# Swaps in a nanobody against tRNA(adenine(34)) deaminase

The target is bacterial tRNA(adenine(34)) deaminase.

Target sequence: MNDKDIEYYLGLALMQAKKAEKLNEVPIGAIVVNDSKTITGKGFNQTENKSDPTAHAEILAIQDATRLNKDWRLDDFTLFSTLEPCPMCLGAIKEARIKRVYFGCENSKKVGQGKEIIISNIKNKSCQEILKNFFVKLR

Starting nanobody, numbered sequentially: QVQLQESGGGLVQPGGSLRLSCAASGSGFNFEFMGWYRQPPGKQREWVATIDGEDDEMYADSVKGRFAISRDNAKNTVYLQMNDLKPEDTAVYYCNADRNYKMSWGQGTQVTVSS

The two are predicted to dock like this:
Amino acid sequence: MNDKDIEYYLGLALMQAKKAEKLNEVPIGAIVVNDSKTITGKGFNQTENKSDPTAHAEILAIQDATRLNKDWRLDDFTLFSTLEPCPMCLGAIKEARIKRVYFGCENSKKVGQGKEIIISNIKNKSCQEILKNFFVKLR
Amino acid sequence: QVQLQESGGGLVQPGGSLRLSCAASGSGFNFEFMGWYRQPPGKQREWVATIDGEDDEMYADSVKGRFAISRDNAKNTVYLQMNDLKPEDTAVYYCNADRNYKMSWGQGTQVTVSS
């Protein structure tokens, strides 16, 4: 990926961000490109308009790319984002196996300064057994 | 099937102007991205300018301030106004359009900037 390609795809991501701005959303945009340099996904922030805390530009672009690819694995794909991805989006990028991300500017907000989550392990045997039985059938 | 046809190329002296047109046929004019690329002699095709369905524009640094992209939905046509042309702008210019992640290309029109 050369500098002119990066300029182009980051510019397309910025065009997505302007769509978010027009909807009074935080103006973040993203583009996903396959190994042949074909655009396979695009997204802009829509958390307020969709009432969906996961409707970040990066998440929506990944969803387009996996749908078009007919596979959740995007190993050789590249993601372009106008803003540095948050931890949620980084998690999605990692799950999609995307190993290359370009972003236009750093995220100045400290990630992880949300409210504390209370987490409890119930150790439910039925929950354990449904998973165990599923993987036994794959053998 | 969508077809794209460029026109408006030609020979022009340095400092001159040309206006390229790209007409789309076969479908309605609802492309998500439309744009111009060029292939200079002996070089790879390079991006020039892009316009989206909401008329937001972007330009490669090499043409910024000199070229202007626009579109006319009633005529299903995209334009590239090229001003202050330089010898390095000599290339075959291609129109493209992206619809539902499917890219279509025109056949190209020659632009030559020479004394």
């Amino acid at each position: 990926m050369n500098d002119k390609d990066i300029e182009y795809y980051l510019g397309l991501a910025l065009m997505q961000a302007k769509k978010a701005e027009k909807l009074n959303e935080v103006p973040i945009g993203a583009i996903v490109v396959n190994d042949s340099k074909t655009i396979t996904g695009k997204g802009f922030n829509q958390t307020e308009n969709k009432s969906d805390p996961t409707a970040h530009a990066e998440i929506l672009a990944i969803q387009d790319a996996t749908r078009l690819n007919k596979d959740w694995r995007l190993d050789d794909f590249t993601l372009f984002s106008t803003l540095e991805p948050c931890p949620m989006c980084l998690g999605a990028i990692k799950e999609a196996r995307i190993k290359r991300v370009y972003f236009g500017c750093e995220n100045s907000k400290k990630v992880g300064q949300g409210k504390e989550i209370i987490i409890s392990n119930i150790k439910n045997k039925s929950c354990q057994e449904i998973l165990k039985n599923f993987f036994v059938k794959l053998r | 099937q969508v077809q794209l046809q460029e026109s408006g190329g030609g020979l022009v002296q340095p400092g001159g102007s040309l206006r390229l047109s790209c007409a789309a046929s076969g479908s309605g004019f609802n492309f998500e991205f439309m744009g111009w690329y060029r292939q200079p002699p002996g070089k790879q095709r390079e991006w020039v300018a892009t316009i989206d369905g909401e008329d937001d524009e972007m330009y490669a640094d090499s043409v910024k301030g000199r070229f202007a992209i626009s579109r006319d939905n009633a005529k299903n046509t995209v334009y590239l106004q090229m001003n202050d042309l330089k010898p390095e702008d000599t290339a075959v210019y291609y129109c493209n359009a992206d619809r539902n992640y499917k890219m279509s290309w025109g056949q190209g029109t020659q632009v030559t900037v020479s004394s």

All structures and binding effects here are computed, not measured.

## Y101S

Problem: Will Y101S let the binder engage the target more strongly?

Solution: No, less strongly, by prediction. In the starting design, which serves as the template, CDR3's Tyr101 lies against target Ile39, Thr40, Gly41, Lys42, Asp64 and Leu68, hydrogen bonding to Asp64 and the Lys42 backbone. Serine is probably too short to replace it, though the variant has no reliable pose.

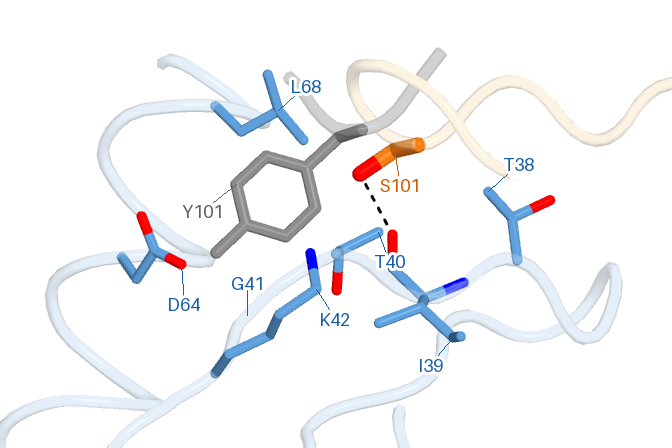
Y101S, with the old side chain gray, the new one orange, and target residues including Lys42, Asp64 and Leu68 blue. Each close-up shows one of several predicted models, with close polar atoms joined by dashes; some don't hold up in repeat predictions, and the text doesn't count them.

## Y101W

Problem: Is the Y101W variant going to bind the target worse?

Solution: Yes, it is predicted to bind far worse. Tryptophan stays aromatic but lacks tyrosine's hydroxyl, so it may forfeit the hydrogen bonds to target Lys42 and Asp64. Its own placement is uncertain.

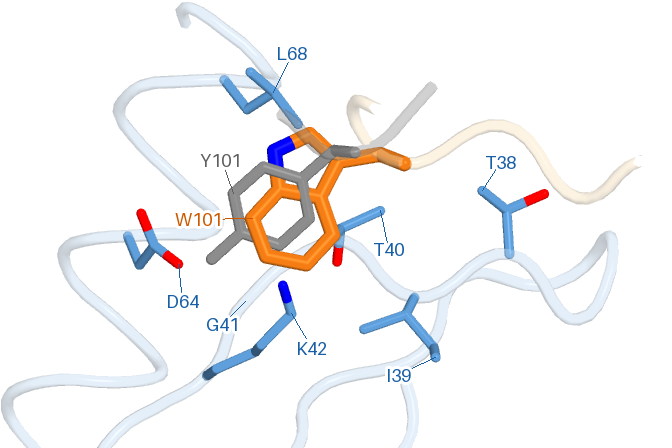
Y101W beside target Ile39, Lys42, Asp64 and Leu68.

## M58D

Problem: Does M58D make this a better or a worse binder?

Solution: A much worse binder, as modelled. Met58 in CDR2 rests on target helix residues Tyr8, Gly11, Leu12 and Met15. No dependable pose emerges for aspartate, whose short, charged side chain presumably suits this largely nonpolar patch poorly.

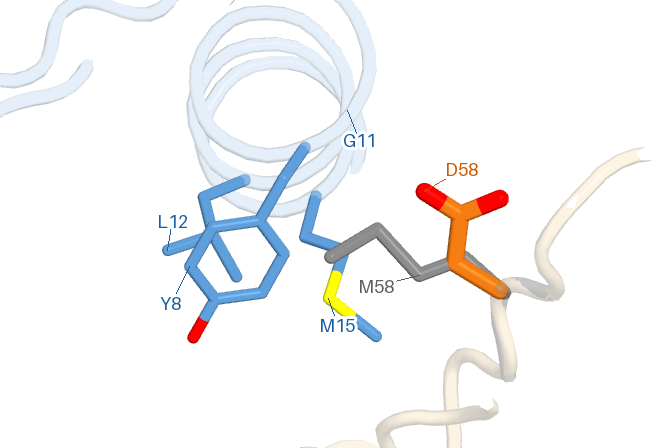
M58D overlaid on the template's pose, with target Tyr8, Gly11, Leu12 and Met15.

## F33V

Problem: Would the F33V variant bind better or worse than the template?

Solution: Far worse, the prediction says. Phe33 in CDR1 touches target Leu12, Met15 and Lys42. Valine is also hydrophobic but likely cannot span these residues; its contacts cannot be assigned with confidence.

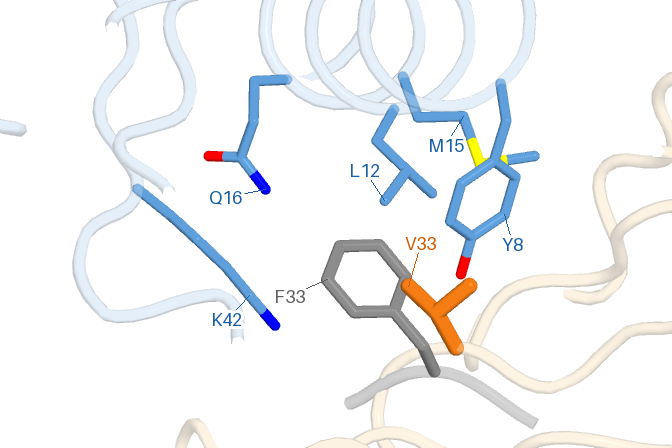
F33V near target Leu12, Met15 and Lys42.

## Y101L

Problem: Does Y101L leave the target bound more firmly than the template does?

Solution: No, much less firmly, by prediction, and without a trustworthy pose. Leucine's side chain cannot hydrogen bond to target Lys42 or Asp64. Together with the serine and tryptophan results, this suggests that the starting pose needs tyrosine's combination of ring and hydroxyl.

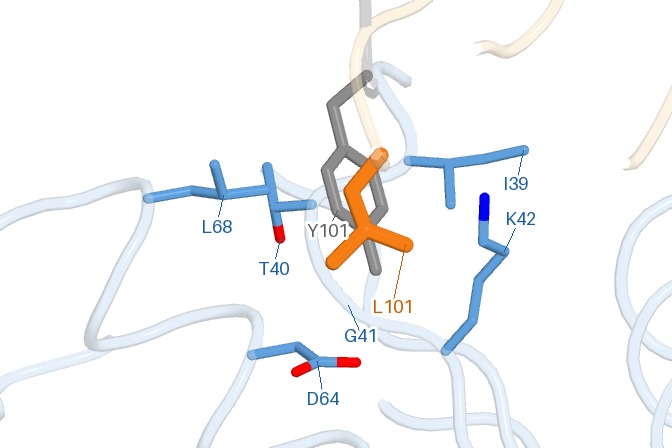
Y101L beside target Lys42, Asp64 and Leu68.

## N100G

Problem: Will N100G let the binder engage the target more strongly?

Solution: Yes, more strongly, as computed, and this variant becomes the template. Asn100 in CDR3 has no consistent target contact, whereas glycine grazes target Asn34, Thr38, Ile39, Thr40 and Leu68. Small and flexible, it may let the loop settle closer.

The binder also repositions. Its Thr50 gains a hydrogen bond to target Tyr8, and its Asp52 and Glu54 gain salt bridges to Lys19. In exchange, binder Glu54 releases target Lys22, and binder Trp47 and Asp61 lose contacts with Glu7.

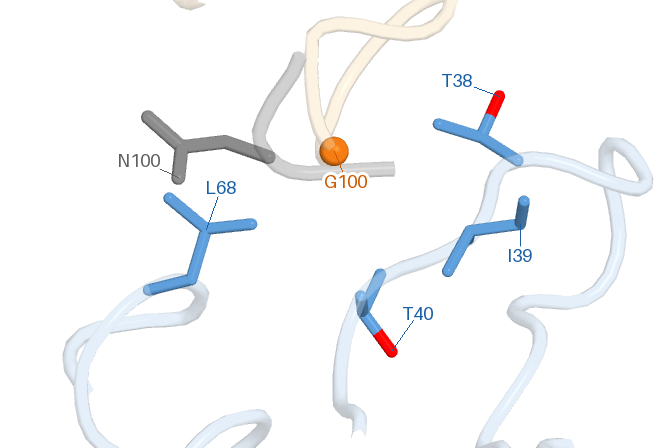
N100G, with the old binder overlaid on the new pose, near target Thr38, Ile39, Thr40 and Leu68.

## T50R

Problem: Is the T50R variant going to bind the target worse?

Solution: Yes, far worse binding is expected. Thr50 in CDR2 hydrogen bonds to target Tyr8. A long, charged arginine could break that bond and crowd the helix, although no reliable structure confirms this.

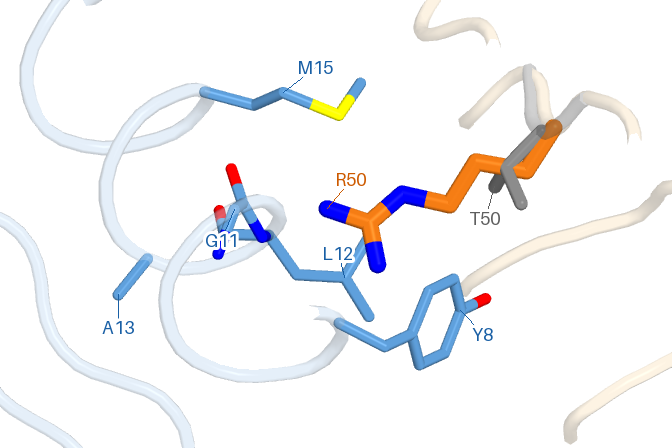
T50R overlaid on the template's pose, with target Tyr8, Leu12 and Met15.

## D98L

Problem: Does D98L make this a better or a worse binder?

Solution: A much worse binder, by prediction. Asp98 in CDR3 sits against target Thr38 and Ile39 and hydrogen bonds to the Ile39 backbone. Leucine's side chain cannot make that bond, a plausible reason for the loss, though its pose is unresolved.

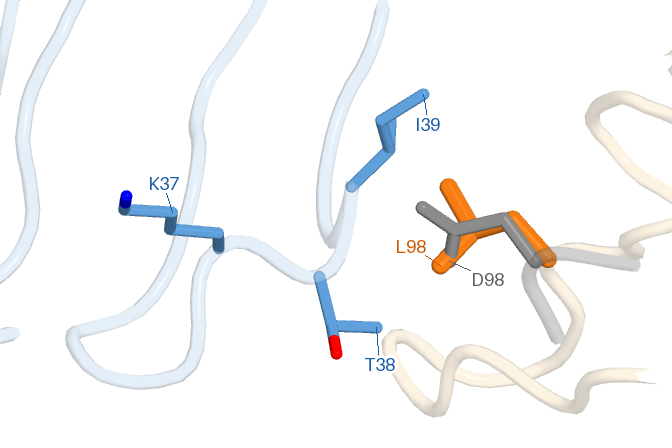
D98L overlaid on the template's pose, with target Lys37, Thr38 and Ile39.

## G100S

Problem: Would the G100S variant bind better or worse than the template?

Solution: Worse, as modelled. Serine loses glycine's light contacts, and the binder shifts. Starting contacts return: binder Tyr37, Glu46 and Thr50 meet target Tyr8, Lys4 and Met15, respectively. Meanwhile, binder Thr50 loses its bond to Tyr8, and Asp52 and Glu54 their bridges to target Lys19. Even a small side chain seems to disfavor the newer pose.

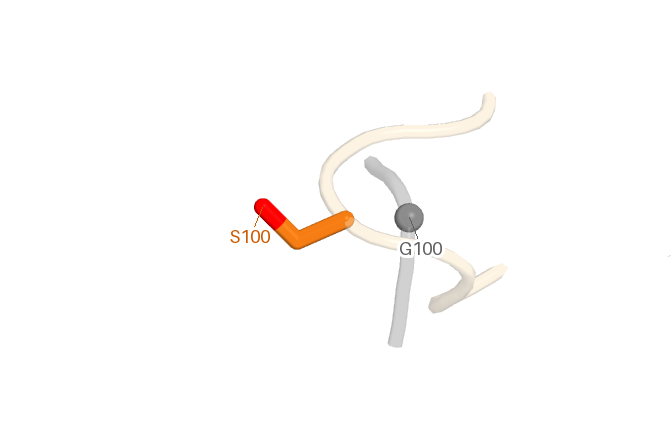
G100S, with the old binder overlaid on the new pose and no target residue near enough to draw.

## R99H

Problem: Does R99H leave the target bound more firmly than the template does?

Solution: No, far less firmly, the prediction says. Arg99 in CDR3 only brushes target Leu68, and the histidine variant cannot be placed reliably. These contacts do not explain so large a loss.

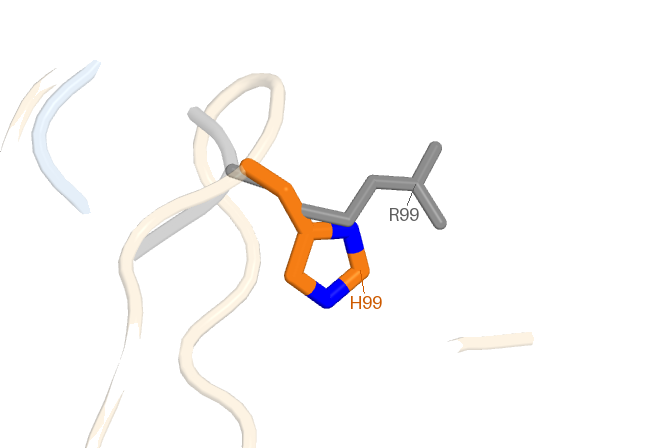
R99H overlaid on the template's pose, with no target residue near enough to draw.

## F33W

Problem: Will F33W let the binder engage the target more strongly?

Solution: No, much less strongly, as computed. Binder Phe33 now nestles against target Leu12, Ile39 and Lys42, while tryptophan yields no convincing pose. Since the smaller valine also loses, on the starting template, this site appears to prefer phenylalanine's size and shape.

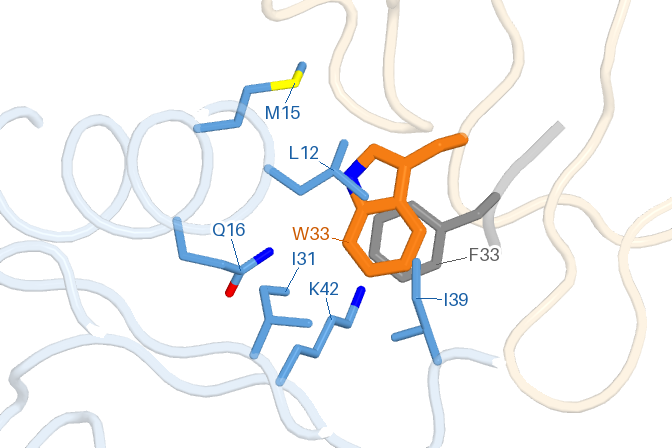
F33W near target Leu12, Met15, Ile39 and Lys42.

## D56N

Problem: Is the D56N variant going to bind the target worse?

Solution: Yes, far worse, by prediction. Asp56 in CDR2 forms salt bridges with target Lys19 and Lys22. Asparagine is similar in size but neutral, so the missing charge is the likely cause, though the new contacts are uncertain.

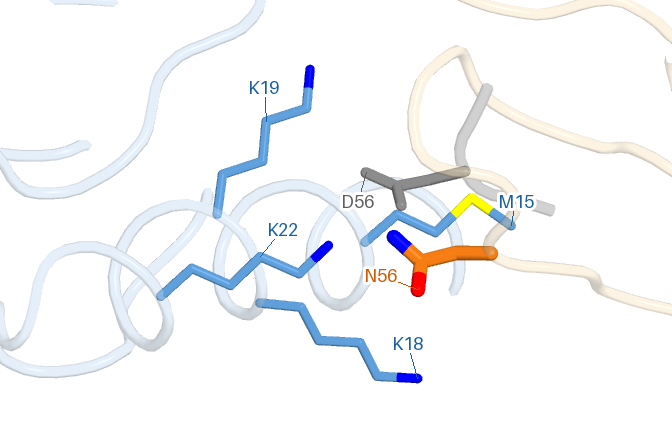
D56N beside target Met15, Lys18, Lys19 and Lys22.

## D98Y

Problem: Does D98Y make this a better or a worse binder?

Solution: A much worse binder, as modelled. Tyrosine still touches target Ile39 and bonds to its backbone, but leaves Thr38, and the pose moves. Binder Tyr37, Glu46 and Trp47 gain packing against target Tyr8, Lys4 and Glu7, respectively. However, binder Thr50 loses its bond to Tyr8, and Asp52 and Glu54 their bridges to target Lys19. The bulky ring may keep its local bond at the expense of these distant ones.

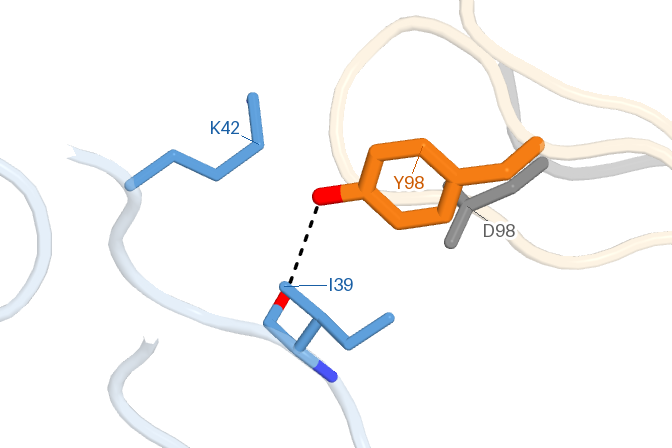
D98Y, with the old binder overlaid on the new pose, near target Ile39 and Lys42.

## Y101L

Problem: With Gly100 in place, would the Y101L variant bind better or worse than the template?

Solution: Better, by prediction, so Y101L joins N100G in the template. Before this swap, binder Tyr101 has already lost its original contacts and bonds through its backbone to target Asn34 and Thr38. Leucine keeps the Asn34 bond, drops the Thr38 bond and leans against Leu68. The swap that hurts the starting design probably helps here because the hydroxyl is no longer needed and two leucines make a good hydrophobic match.

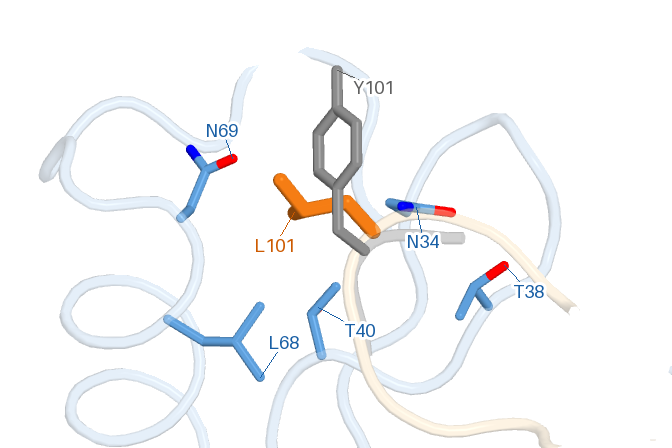
Y101L near target Asn34, Thr38 and Leu68.

## D98I

Problem: Does D98I leave the target bound more firmly than the template does?

Solution: No, far less firmly, as computed, with no reliable pose. Isoleucine cannot reproduce binder Asp98's hydrogen bond to the target Ile39 backbone. The leucine, tyrosine and isoleucine results together suggest a need for a short polar side chain.

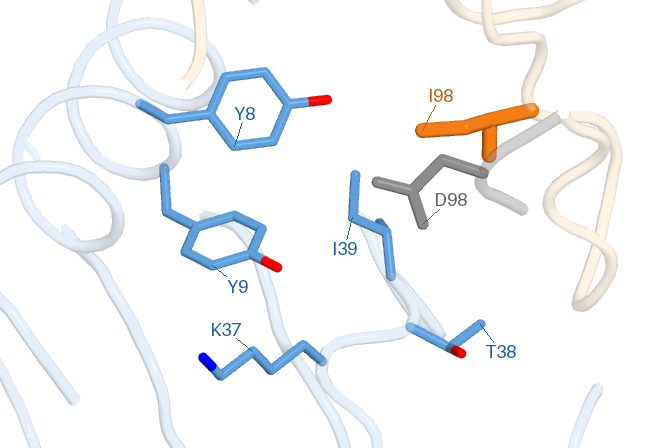
D98I near target Tyr8, Lys37, Thr38 and Ile39.

## D56E

Problem: Will D56E let the binder engage the target more strongly?

Solution: No, weaker binding is expected. Glutamate keeps the salt bridge to target Lys22 and rests against Met15 and Lys18, but loses the bridge to Lys19. Its extra carbon apparently puts the charge where it cannot serve both partners.

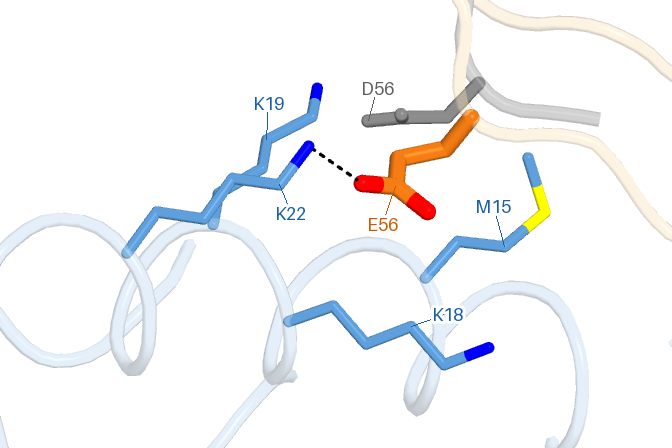
D56E beside target Met15, Lys18, Lys19 and Lys22.

## G100V

Problem: Is the G100V variant going to bind the target worse?

Solution: Yes, worse, by prediction. In this template, binder Gly100 shares a backbone-to-backbone hydrogen bond with target Ile39, whereas valine merely skims Thr38 and Ile39. Binder Asp98 gains contact with target Thr38, but Leu101 loses its bond to target Asn34. As with serine, a side chain seems to hinder the loop's close approach.

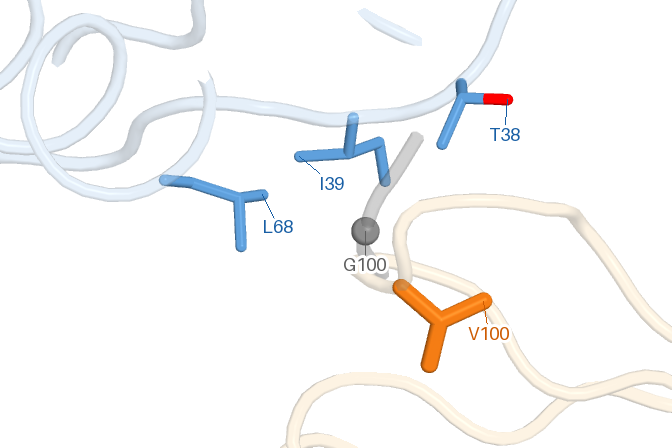
G100V near target Thr38, Ile39 and Leu68.

## What the target wants

The best design is N100G+Y101L, which has a confidently modelled interface and is predicted to bind far better than the start.

Final sequence: QVQLQESGGGLVQPGGSLRLSCAASGSGFNFEFMGWYRQPPGKQREWVATIDGEDDEMYADSVKGRFAISRDNAKNTVYLQMNDLKPEDTAVYYCNADRGLKMSWGQGTQVTVSS

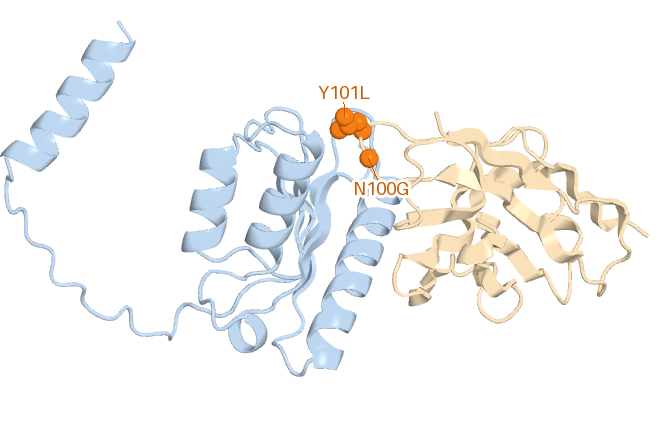
The final complex, with the target pale blue, the binder pale orange and the N100G+Y101L changes as orange spheres.

Along the target helix, the predictions favor hydrophobic packing beside acidic residues. Binder Met58 covers target Tyr8, Gly11, Leu12 and Met15, while Phe33 fits against target Leu12, Ile39 and Lys42. Binder Trp47 and Thr50 meet target Tyr8 through packing and a hydrogen bond. Binder Asp52, Glu54 and Asp56 pair with target Lys19, Asp56 also reaches Lys22, and binder Glu32 pairs with Lys42.

In CDR3, they favor a close fit to the target's backbone: a short polar Asp98 and a flexible Gly100 bond to Ile39, while Arg99 bonds to target Thr40 and forms a salt bridge with Asp64. Binder position 101 depends on its neighbor, preferring tyrosine beside Asn100 but leucine beside Gly100.

In the binder, the predictions argue against resizing Phe33, putting arginine at 50 or aspartate at 58, neutralizing or lengthening Asp56, placing bulky or nonpolar residues at 98, using histidine at 99, and adding a side chain at 100.